# Shaping a minibinder for a YqaJ viral recombinase domain-containing protein

Target, a YqaJ viral recombinase domain-containing protein: MIQVEITEDMKKRAWAKSREMGVIKNSIMKGDGNIAGFIGEEVANVVIEGSISNTYDYDIVDNDGIKYDVKTKRCTSKPKPYYDCSVANFNTKQQCDRYVFVRVENKNRRWGRAWVLGWLGHDEYFEKSRHLKKGQIDPSNNFVVRADCHNVAISELNEFRRSKC

Starting binder: GMTVDEALMLVFLFLPDLSPSKAEEVRRALRAAAEGGLITQKELDDYLAYFDAPDDYNPAVFFGDYDDDQ

Predicted structure:
């Protein structure tokens, strides 16, 4: 995984995009379109170095034309390799080439650190994933699953690599 | 004066960086927005609860996502 600092400019761009996309006011903190997701796009693009877009199906297009959908979770500490990434079942119809997974740290109301965890090809993700059903108890954390989803461990992702000089 | 959108940006993205006077300006803007009907009283209460949350708060209470660090 690659650690990224969440900068003032990233936060400002994420906020501006949130307003432009017409985010419902009471969803700033919860649900789809929350600010953590827009921060996650900015963070992922530090590594991908592509163009952030406004499409439903994908969030970033890299310089080779590869279409990434960014999946973001919040955290309070550095994620561990056995933690899960998740794709909700209603997102399985997105027409993207790859999923990229991001954790954004909010600790003591500060957005400071983030991690680009890695990626998987769209079809490869669902081939590797464990399907969890709404209402079951997730055996990895003992919380009730809130929506049908497909999970992989962080350790199962392809790593991004920094270019050699 | 500060708009409600600007106040919310400061609360959710820049809160630890606010001076005491800027923090008070944010509170006034949110309360004025509630008085003017731009936000509900419940929204105001929720935003001020985040604003005043203790340092060891559970972010899932406010953002709804599960943190795997348990």
């Amino acid at each position: 995984m690659i650690q990224v600092e969440i900068t003032e400019d990233m936060k400002k761009r994420a906020w501006a995009k949130s307003r432009e996309m017409g985010v419902i006011k009471n969803s700033i903190m919860k649900g789809d379109g929350n600010i953590a997701g827009f921060i996650g796009e900015e963070v992922a693009n530090v590594v991908i170095e592509g163009s952030i877009s406004n499409t439903y199906d994908y969030d970033i297009v890299d310089n080779d034309g590869i279409k990434y959908d960014v999946k973001t979770k919040r955290c309070t500490s550095k994620p561990k390799p056995y933690y899960d990434c998740s794709v909700a079942n209603f997102n399985t119809k997105q027409q993207c080439d790859r999923y990229v997974f991001v954790r954004v740290e909010n600790k003591n109301r500060r957005w400071g650190r983030a991690w680009v965890l890695g990626w998987l090809g769209h079809d490869e993700y669902f081939e590797k994933s464990r399907h969890l059903k709404k209402g079951q108890i997730d055996p990895s954390n003992n919380f009730v699953v809130r929506a049908d989803c497909h999970n992989v461990a962080i350790s199962e992702l392809n790593e991004f690599r920094r270019s050699k000089c | 004066g500060m708009t409600v959108d600007e106040a919310l940006m400061l609360v959710f993205l820049f809160l630890p960086d606010l001076s005491p006077s800027k923090a008070e300006e944010v509170r006034r803007a949110l309360r004025a927005a509630a008085e003017g009907g731009l936000i509900t009283q419940k929204e105001l209460d929720d935003y001020l609860a985040y604003f005043d949350a203790p340092d060891d708060y559970n972010p899932a209470v406010f953002f709804g996502d599960y943190d795997d660090d348990q």

Every structure and binding outcome here is a computed prediction, with no measurement behind it.

## The binder's edges and tail

Problem, trial 1: Glu43→Gln would impair recognition of the target. True?

Solution: Not true; predicted recognition stays about steady. Neither side chain at this helix 3 position holds a lasting target contact, which may be why removing the charge matters little. The starting design remains the running best.

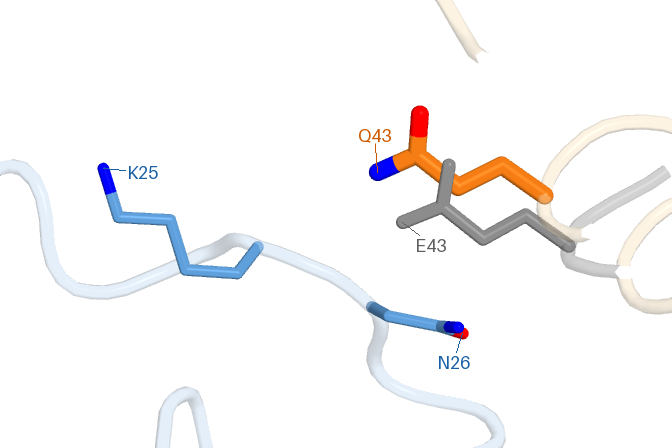
Glu43→Gln near target Lys25 and Asn26, with the old side chain gray, the new one orange and target residues blue. Dashes in these pictures mark polar contacts in a single prediction; the text follows the consensus of the predictions, so the two can differ.

Problem, trial 2: Ala23→Lys/Ile39→Ala/Gln70→Asn: gain, loss, or wash?

Solution: A predicted gain, and all three mutations carry forward. The binder's terminal Gln70 rested on target Phe143. In a shifted pose, the shorter Asn70 lies against target Tyr83 and Asn141 and hydrogen-bonds to the backbone of target Asp84. Positions 23 (helix 2) and 39 (a loop) have no lasting contact before or after, but the credit cannot be assigned to any single mutation.

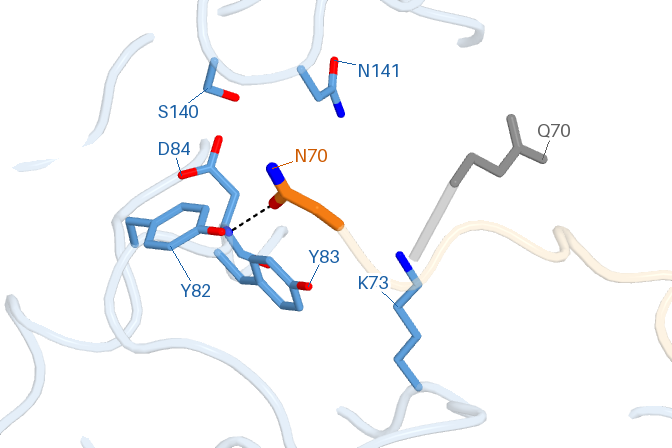
Gln70→Asn near target Tyr83, Asp84 and Asn141, with the old binder laid onto the new pose.

Problem, trial 3: Would the Asn70→Glu variant bind the target less well than the running best?

Solution: Yes, less well, by prediction. Glu70 bonds to target Tyr83 only through its backbone and gives up the contacts with target Asp84 and Asn141. A longer, charged side chain probably fits this spot less neatly than a small amide that can donate hydrogen bonds.

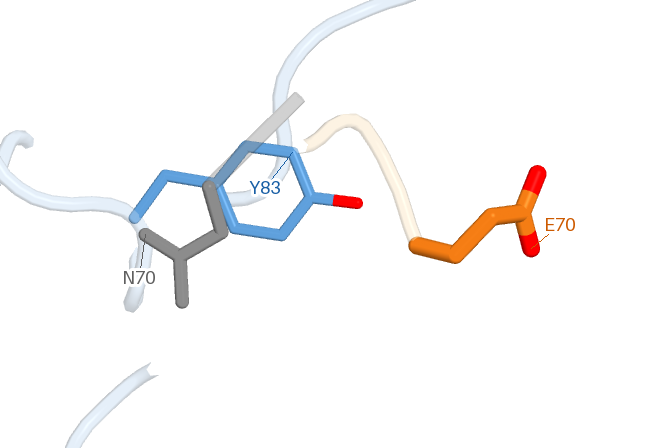
Asn70→Glu beside target Tyr83, with the old binder laid onto the new pose.

## Binder helices 1 and 3

Problem, trial 4: Phe51→Asn would impair recognition of the target. True?

Solution: True, predicted recognition suffers. Phe51, in helix 3, only grazes target Arg109, while Asn51 makes a backbone hydrogen bond to it, so the contacts do not explain the loss. Perhaps a hydrophobic side chain here supports the binder's own fold.

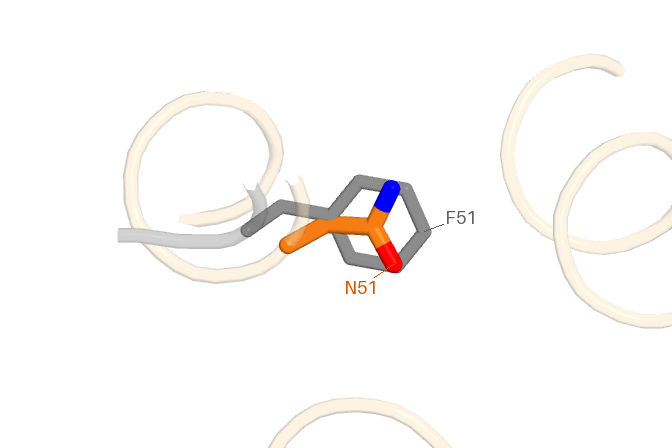
Phe51→Asn, with no target residue close enough to be drawn.

Problem, trial 5: Quick sanity check on Phe14→Tyr/Glu43→Val/Phe51→Leu: gain, loss, or wash?

Solution: A predicted loss. In helix 1, Phe14 lay across target Glu8, Lys11 and Lys12; Tyr14 trades that for a hydrogen bond to Glu8. Val43 exchanges the running best's hydrogen bond to target Ser27 for contact with target Met29, and Leu51 still just brushes target Arg109. Looser helix 1 packing is a plausible cause, though the mutations came together.

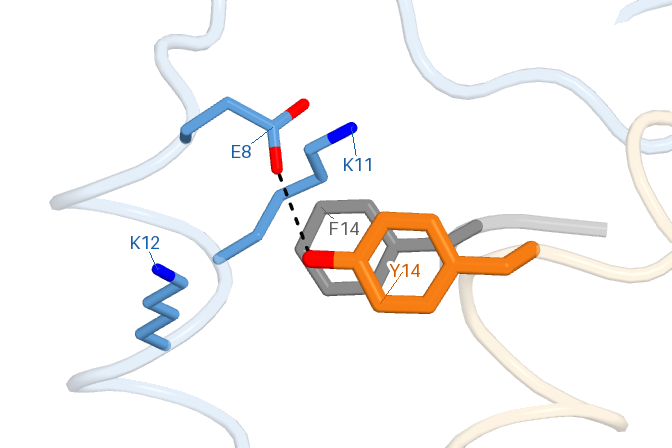
Phe14→Tyr beside target Glu8, Lys11 and Lys12.

Problem, trial 6: Would the Tyr50→Asp variant bind less well than the running best?

Solution: Yes, far less well in the model. An acid near target Arg109 sounds attractive, but Asp50 keeps only the backbone hydrogen bond and loses the tyrosine's packing against that arginine. Binder Ala53 and Asp55 also lose their bonds to it. The ring seems to organize this whole patch.

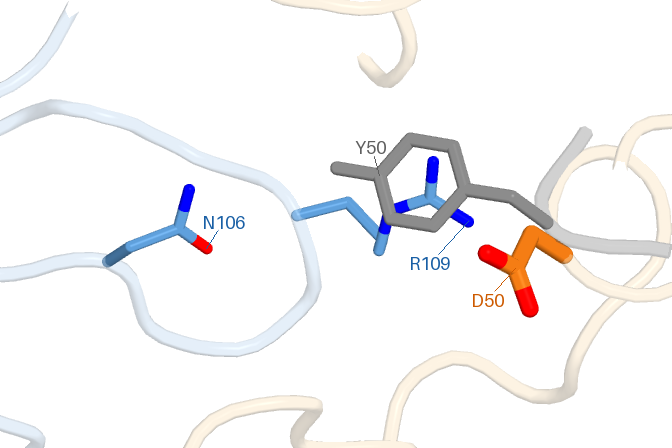
Tyr50→Asp near target Asn106 and Arg109.

Problem, trial 7: Leu15→Pro would impair recognition of the target. True?

Solution: True, according to the prediction. Both residues touch target Arg109, but binder Phe14 slips off target Lys12. Proline lacks a backbone NH and, placed just before binder Pro16, may distort the end of helix 1.

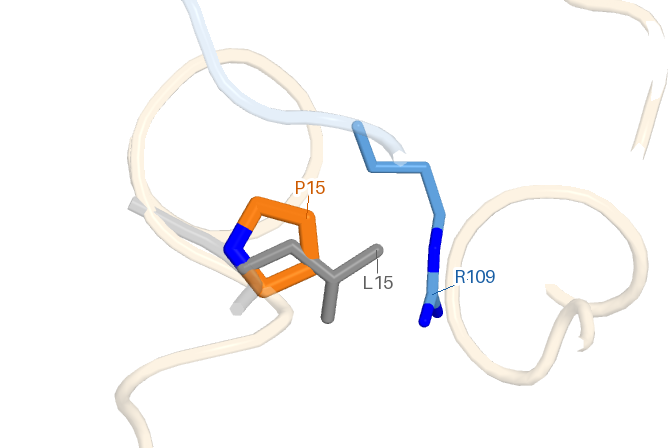
Leu15→Pro beside target Arg109.

Problem, trial 8: Is Leu15→Val a gain, a loss, or a wash?

Solution: A predicted gain, and Val15 joins the running best. Valine keeps the contact with target Arg109, and binder Asp55 settles against target Asn108. Binder Tyr50 gains a hydrogen bond to target Asn106, but it did so with proline too, so that alone is no explanation. A compact hydrophobic residue with an ordinary backbone may simply fit best.

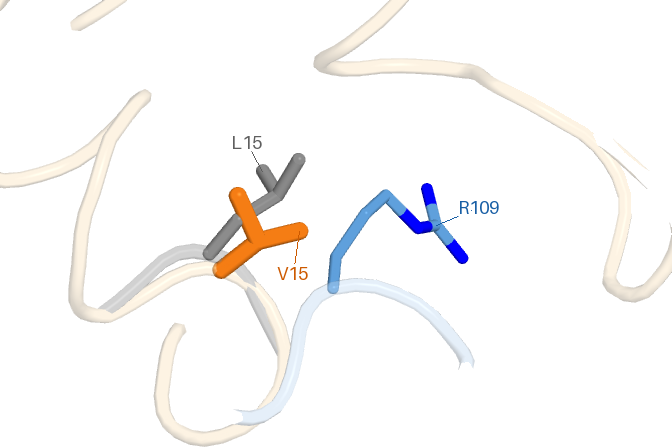
Leu15→Val beside target Arg109.

Problem, trial 9: Would Met9→Ala/Asp17→Glu/Tyr66→Asp bind less well than the running best?

Solution: Yes, predicted binding falls sharply, and the pose shifts. In helix 1, Ala9 still touches target Trp15 and Glu17 preserves the salt bridge to target Arg110. In the tail, Tyr66 skimmed target Arg146, whereas Asp66 skims target Lys73 and Arg74. Shrinking two large side chains may be costly, but these contacts identify no culprit.

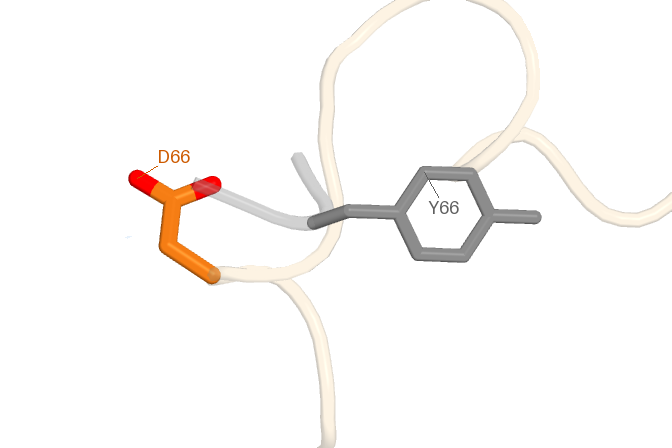
Tyr66→Asp, with the old binder laid onto the new pose and no target residue close enough to be drawn.

## Around the target's aromatic residues

Problem, trial 10: Phe63→Tyr would impair recognition of the target. True?

Solution: True; the model predicts weaker recognition. Phe63, in helix 4, sits against target Arg74 and Trp111 and bonds to Arg74 through its backbone. Tyr63 retains only the Arg74 packing. The added hydroxyl may keep the ring from seating against the tryptophan.

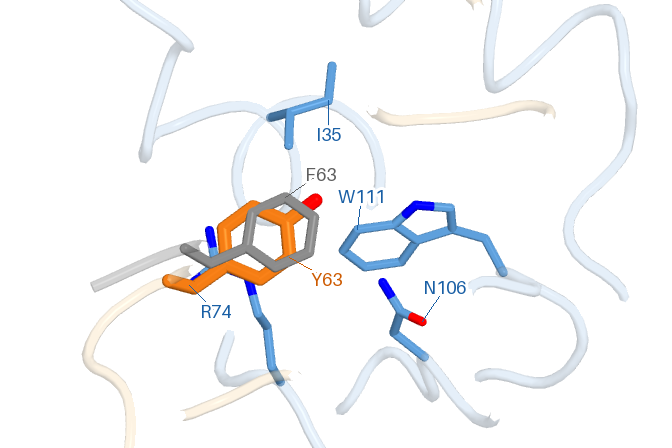
Phe63→Tyr among target Ile35, Arg74, Asn106 and Trp111.

Problem, trial 11: Quick check on Asn70→Phe: gain, loss, or wash?

Solution: A predicted loss. Asn70 has no lasting contact in this running best's model, and Phe70 only brushes target Asn141, so the contacts say little. Together with the glutamate result, this suggests that the tail's tip suits a small, neutral, polar residue.

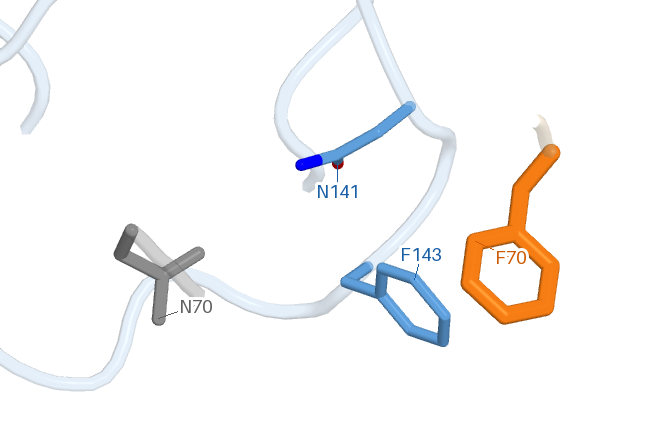
Asn70→Phe near target Asn141 and Phe143, with the old binder laid onto the new pose.

Problem, trial 12: Would the Met9→Phe variant bind less well than the running best?

Solution: Yes, much less well, as computed. Phe9 keeps methionine's contact with target Trp15 and also reaches target Lys12, while binder Phe14 loses its hold on that lysine. The rigid ring may crowd a spot where flexible methionine fits.

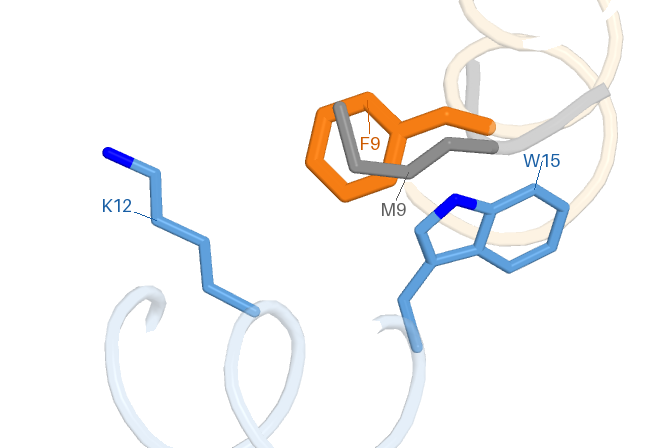
Met9→Phe beside target Lys12 and Trp15.

Problem, trial 13: Leu13→Arg/Phe63→Tyr/Asp69→Gly would impair recognition. True?

Solution: True, predicted recognition is badly impaired, and the binder cannot be placed reliably. Helix 1's Leu13 nestled among target Lys11, Trp15, Ile35 and Trp111, a largely hydrophobic pocket likely to resist a charge. However, Tyr63 already fared worse alone, and glycine could loosen the tail, although Asp69 had no lasting contact here. The blame cannot be divided.

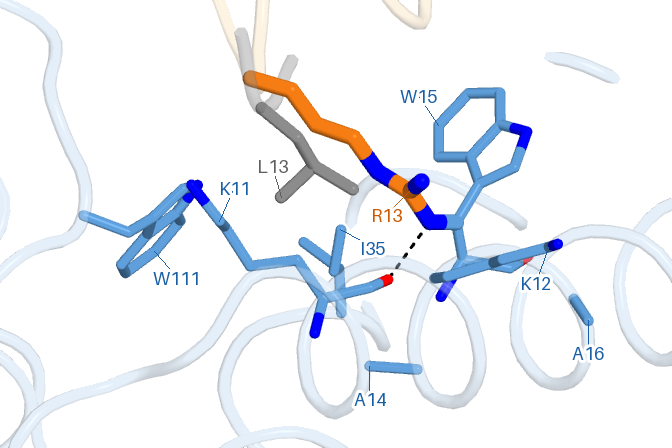
Leu13→Arg among target Lys11, Trp15, Ile35 and Trp111.

## The target's Arg109 region and the surrounding loops

Problem, trial 14: Phe51→Leu on its own: gain, loss, or wash?

Solution: A predicted gain, and Leu51 enters the running best. Both residues make a backbone hydrogen bond to target Arg109. Binder Tyr50 now regains its own, and binder Pro59 returns to target Arg74, although binder Lys23 comes near the like-charged Arg109. Leucine may let helix 3 settle while staying hydrophobic, unlike asparagine. Its company in trial 5, or that earlier background, may have masked the benefit.

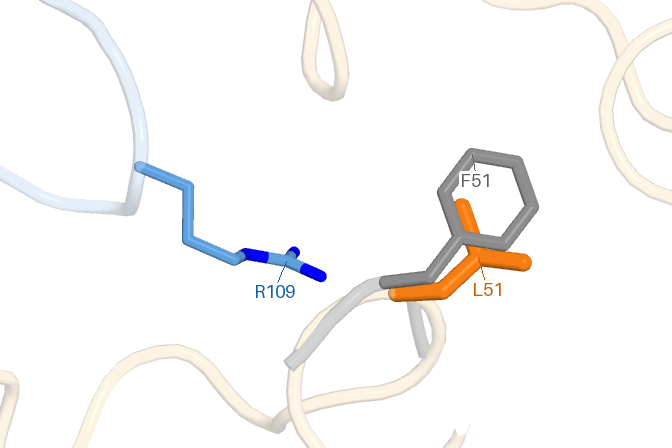
Phe51→Leu beside target Arg109.

Problem, trial 15: Would Phe12→Met/Tyr50→His/Asp67→Lys bind less well than the running best?

Solution: Yes, the prediction is weaker. In helix 1, Met12 keeps the contacts with target Trp15 and Trp111 and adds target Ile35. His50 stays against target Arg109 but lacks tyrosine's hydrogen bond to target Asn106. Tail position 67 has no lasting contact either way. The missing bond could matter, but its effect is not isolated.

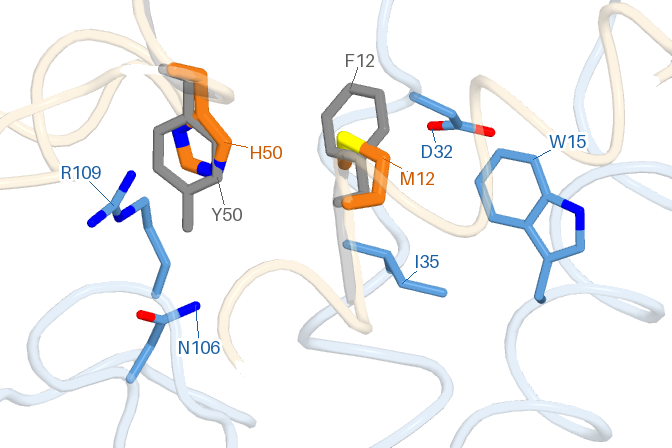
Phe12→Met and Tyr50→His near target Trp15, Ile35, Asn106 and Arg109.

Problem, trial 16: Gly37→Trp/Tyr47→Met/Asp68→Trp would impair recognition. True?

Solution: True, and severely: the prediction yields no trustworthy binding arrangement. Helix 3's Tyr47 leaned on target Met29 and hydrogen-bonded to its backbone, a bond methionine's side chain cannot donate. The tail's Asp68 touched target Lys73 and Phe143, while loop residue Gly37 had no lasting contact. The lost hydroxyl or either bulky tryptophan could be responsible.

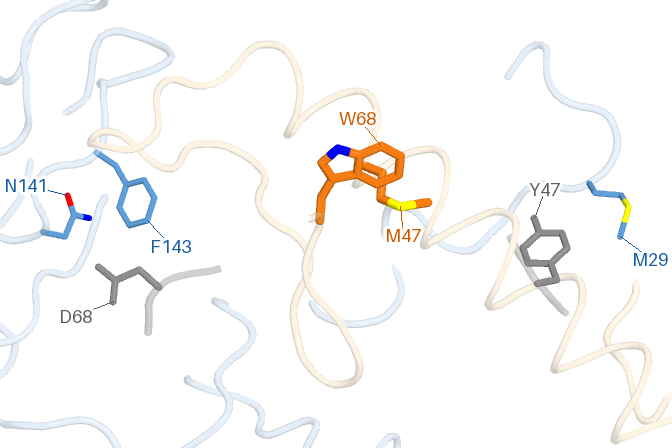
Asp68→Trp and Tyr47→Met near target Met29, Asn141 and Phe143, with the variant laid onto the earlier design's pose.

Problem, trial 17: Quick sanity check on Leu38→Pro/Leu51→Gln/Asp69→Ile: gain, loss, or wash?

Solution: A large predicted loss, with the binder's placement left uncertain. Loop residue Leu38 rested on target Ile28, and Leu51 bonded to target Arg109 through its backbone. Asp69 now had hydrogen bonds to target Thr76 and Ser77, which isoleucine's side chain cannot form. Proline may also strain the loop, and glutamine makes position 51 polar again; any of these could contribute.

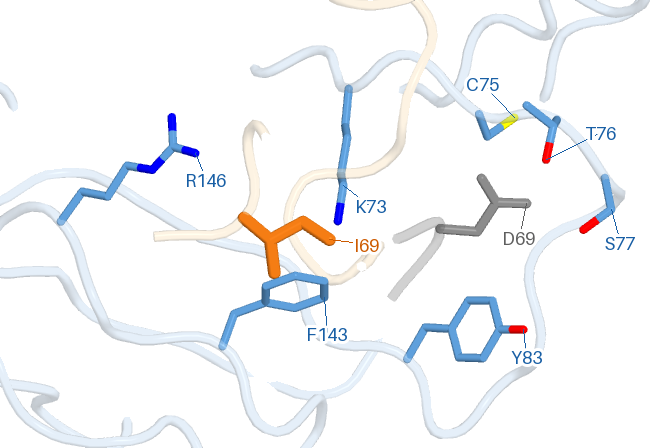
Asp69→Ile near target Cys75, Thr76 and Ser77, with the variant laid onto the earlier design's pose.

Problem, trial 18: Would the Leu8→Met variant bind less well than the running best?

Solution: No, about as well in the model. Met8, in helix 1, keeps leucine's contacts with target Trp15 and Met29 and extends to target Arg19 and Ile28. The extra reach brings no clear benefit, so Leu8 stays.

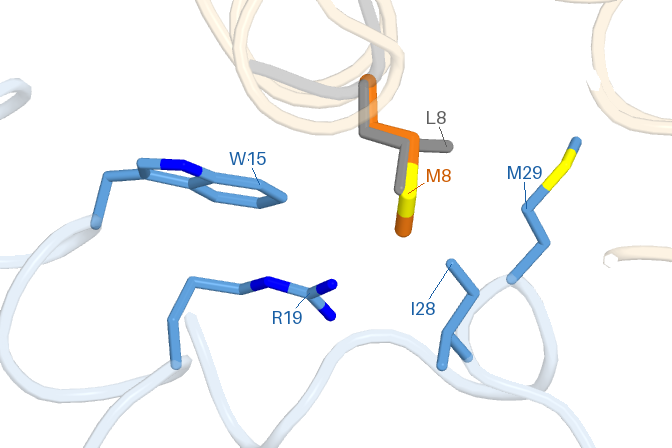
Leu8→Met among target Trp15, Arg19, Ile28 and Met29.

Problem, trial 19: Asp55→Pro would impair recognition of the target. True?

Solution: Not true; predicted recognition holds about level. Asp55 lay against target Asn108, which proline only grazes. This loop contact appears dispensable, but the running best keeps Asp55.

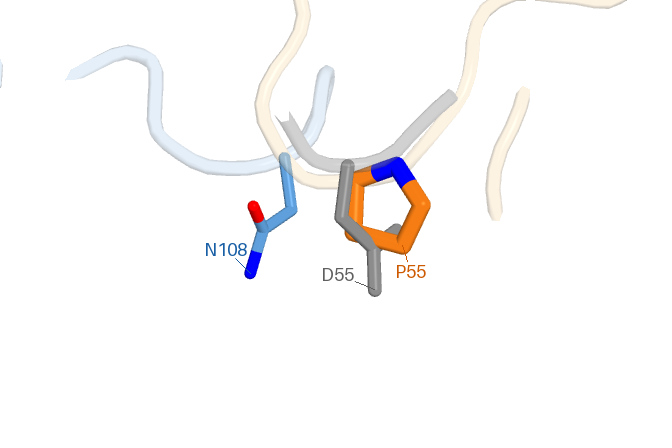
Asp55→Pro beside target Asn108.

## The whole interface

The overall best comes from trial 14 and carries Leu15→Val/Ala23→Lys/Ile39→Ala/Phe51→Leu/Gln70→Asn. It is predicted to bind far better than the starting design, with a confidently modelled interface.

Final binder: GMTVDEALMLVFLFVPDLSPSKKEEVRRALRAAAEGGLATQKELDDYLAYLDAPDDYNPAVFFGDYDDDN

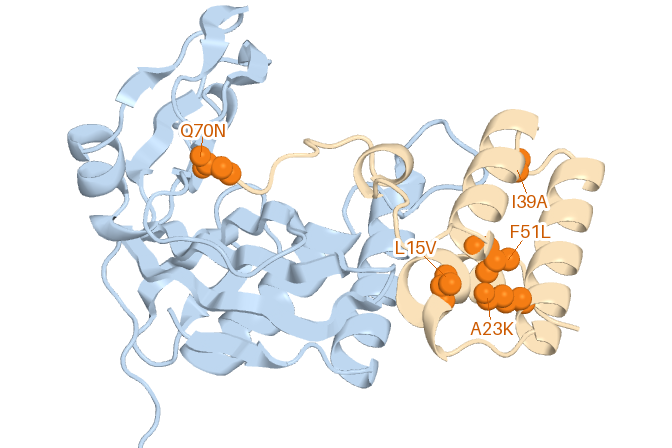
The final complex, with the target pale blue, the binder pale orange and side chains that differ from the start as orange spheres.

The predictions favor a hydrophobic helix 1 against target Trp15, Ile35 and Trp111: leucine or methionine at binder position 8, methionine at 9, and the retained Phe12, Leu13 and Phe14. Binder Asp5 and Asp17 flank this face, pairing with target Arg19 and Arg110.

Around target Arg109, they favor shape over added negative charge, with binder Val15, Tyr50 and Leu51. Binder Phe63 suits target Arg74 and Trp111, and binder Tyr47 holds target Met29. In the tail, the final model uses small polar side chains, Asp69 for target Thr76 and Ser77 and Asn70 for the target's Tyr83 and Asn141 region.

The models argue against phenylalanine at binder position 9, proline at 15, aspartate at 50, asparagine at 51, tyrosine at 63, and glutamate or phenylalanine at 70. A charge at 13 or bulky hydrophobic residues at 68 and 69 also look risky, though these appeared only alongside other mutations.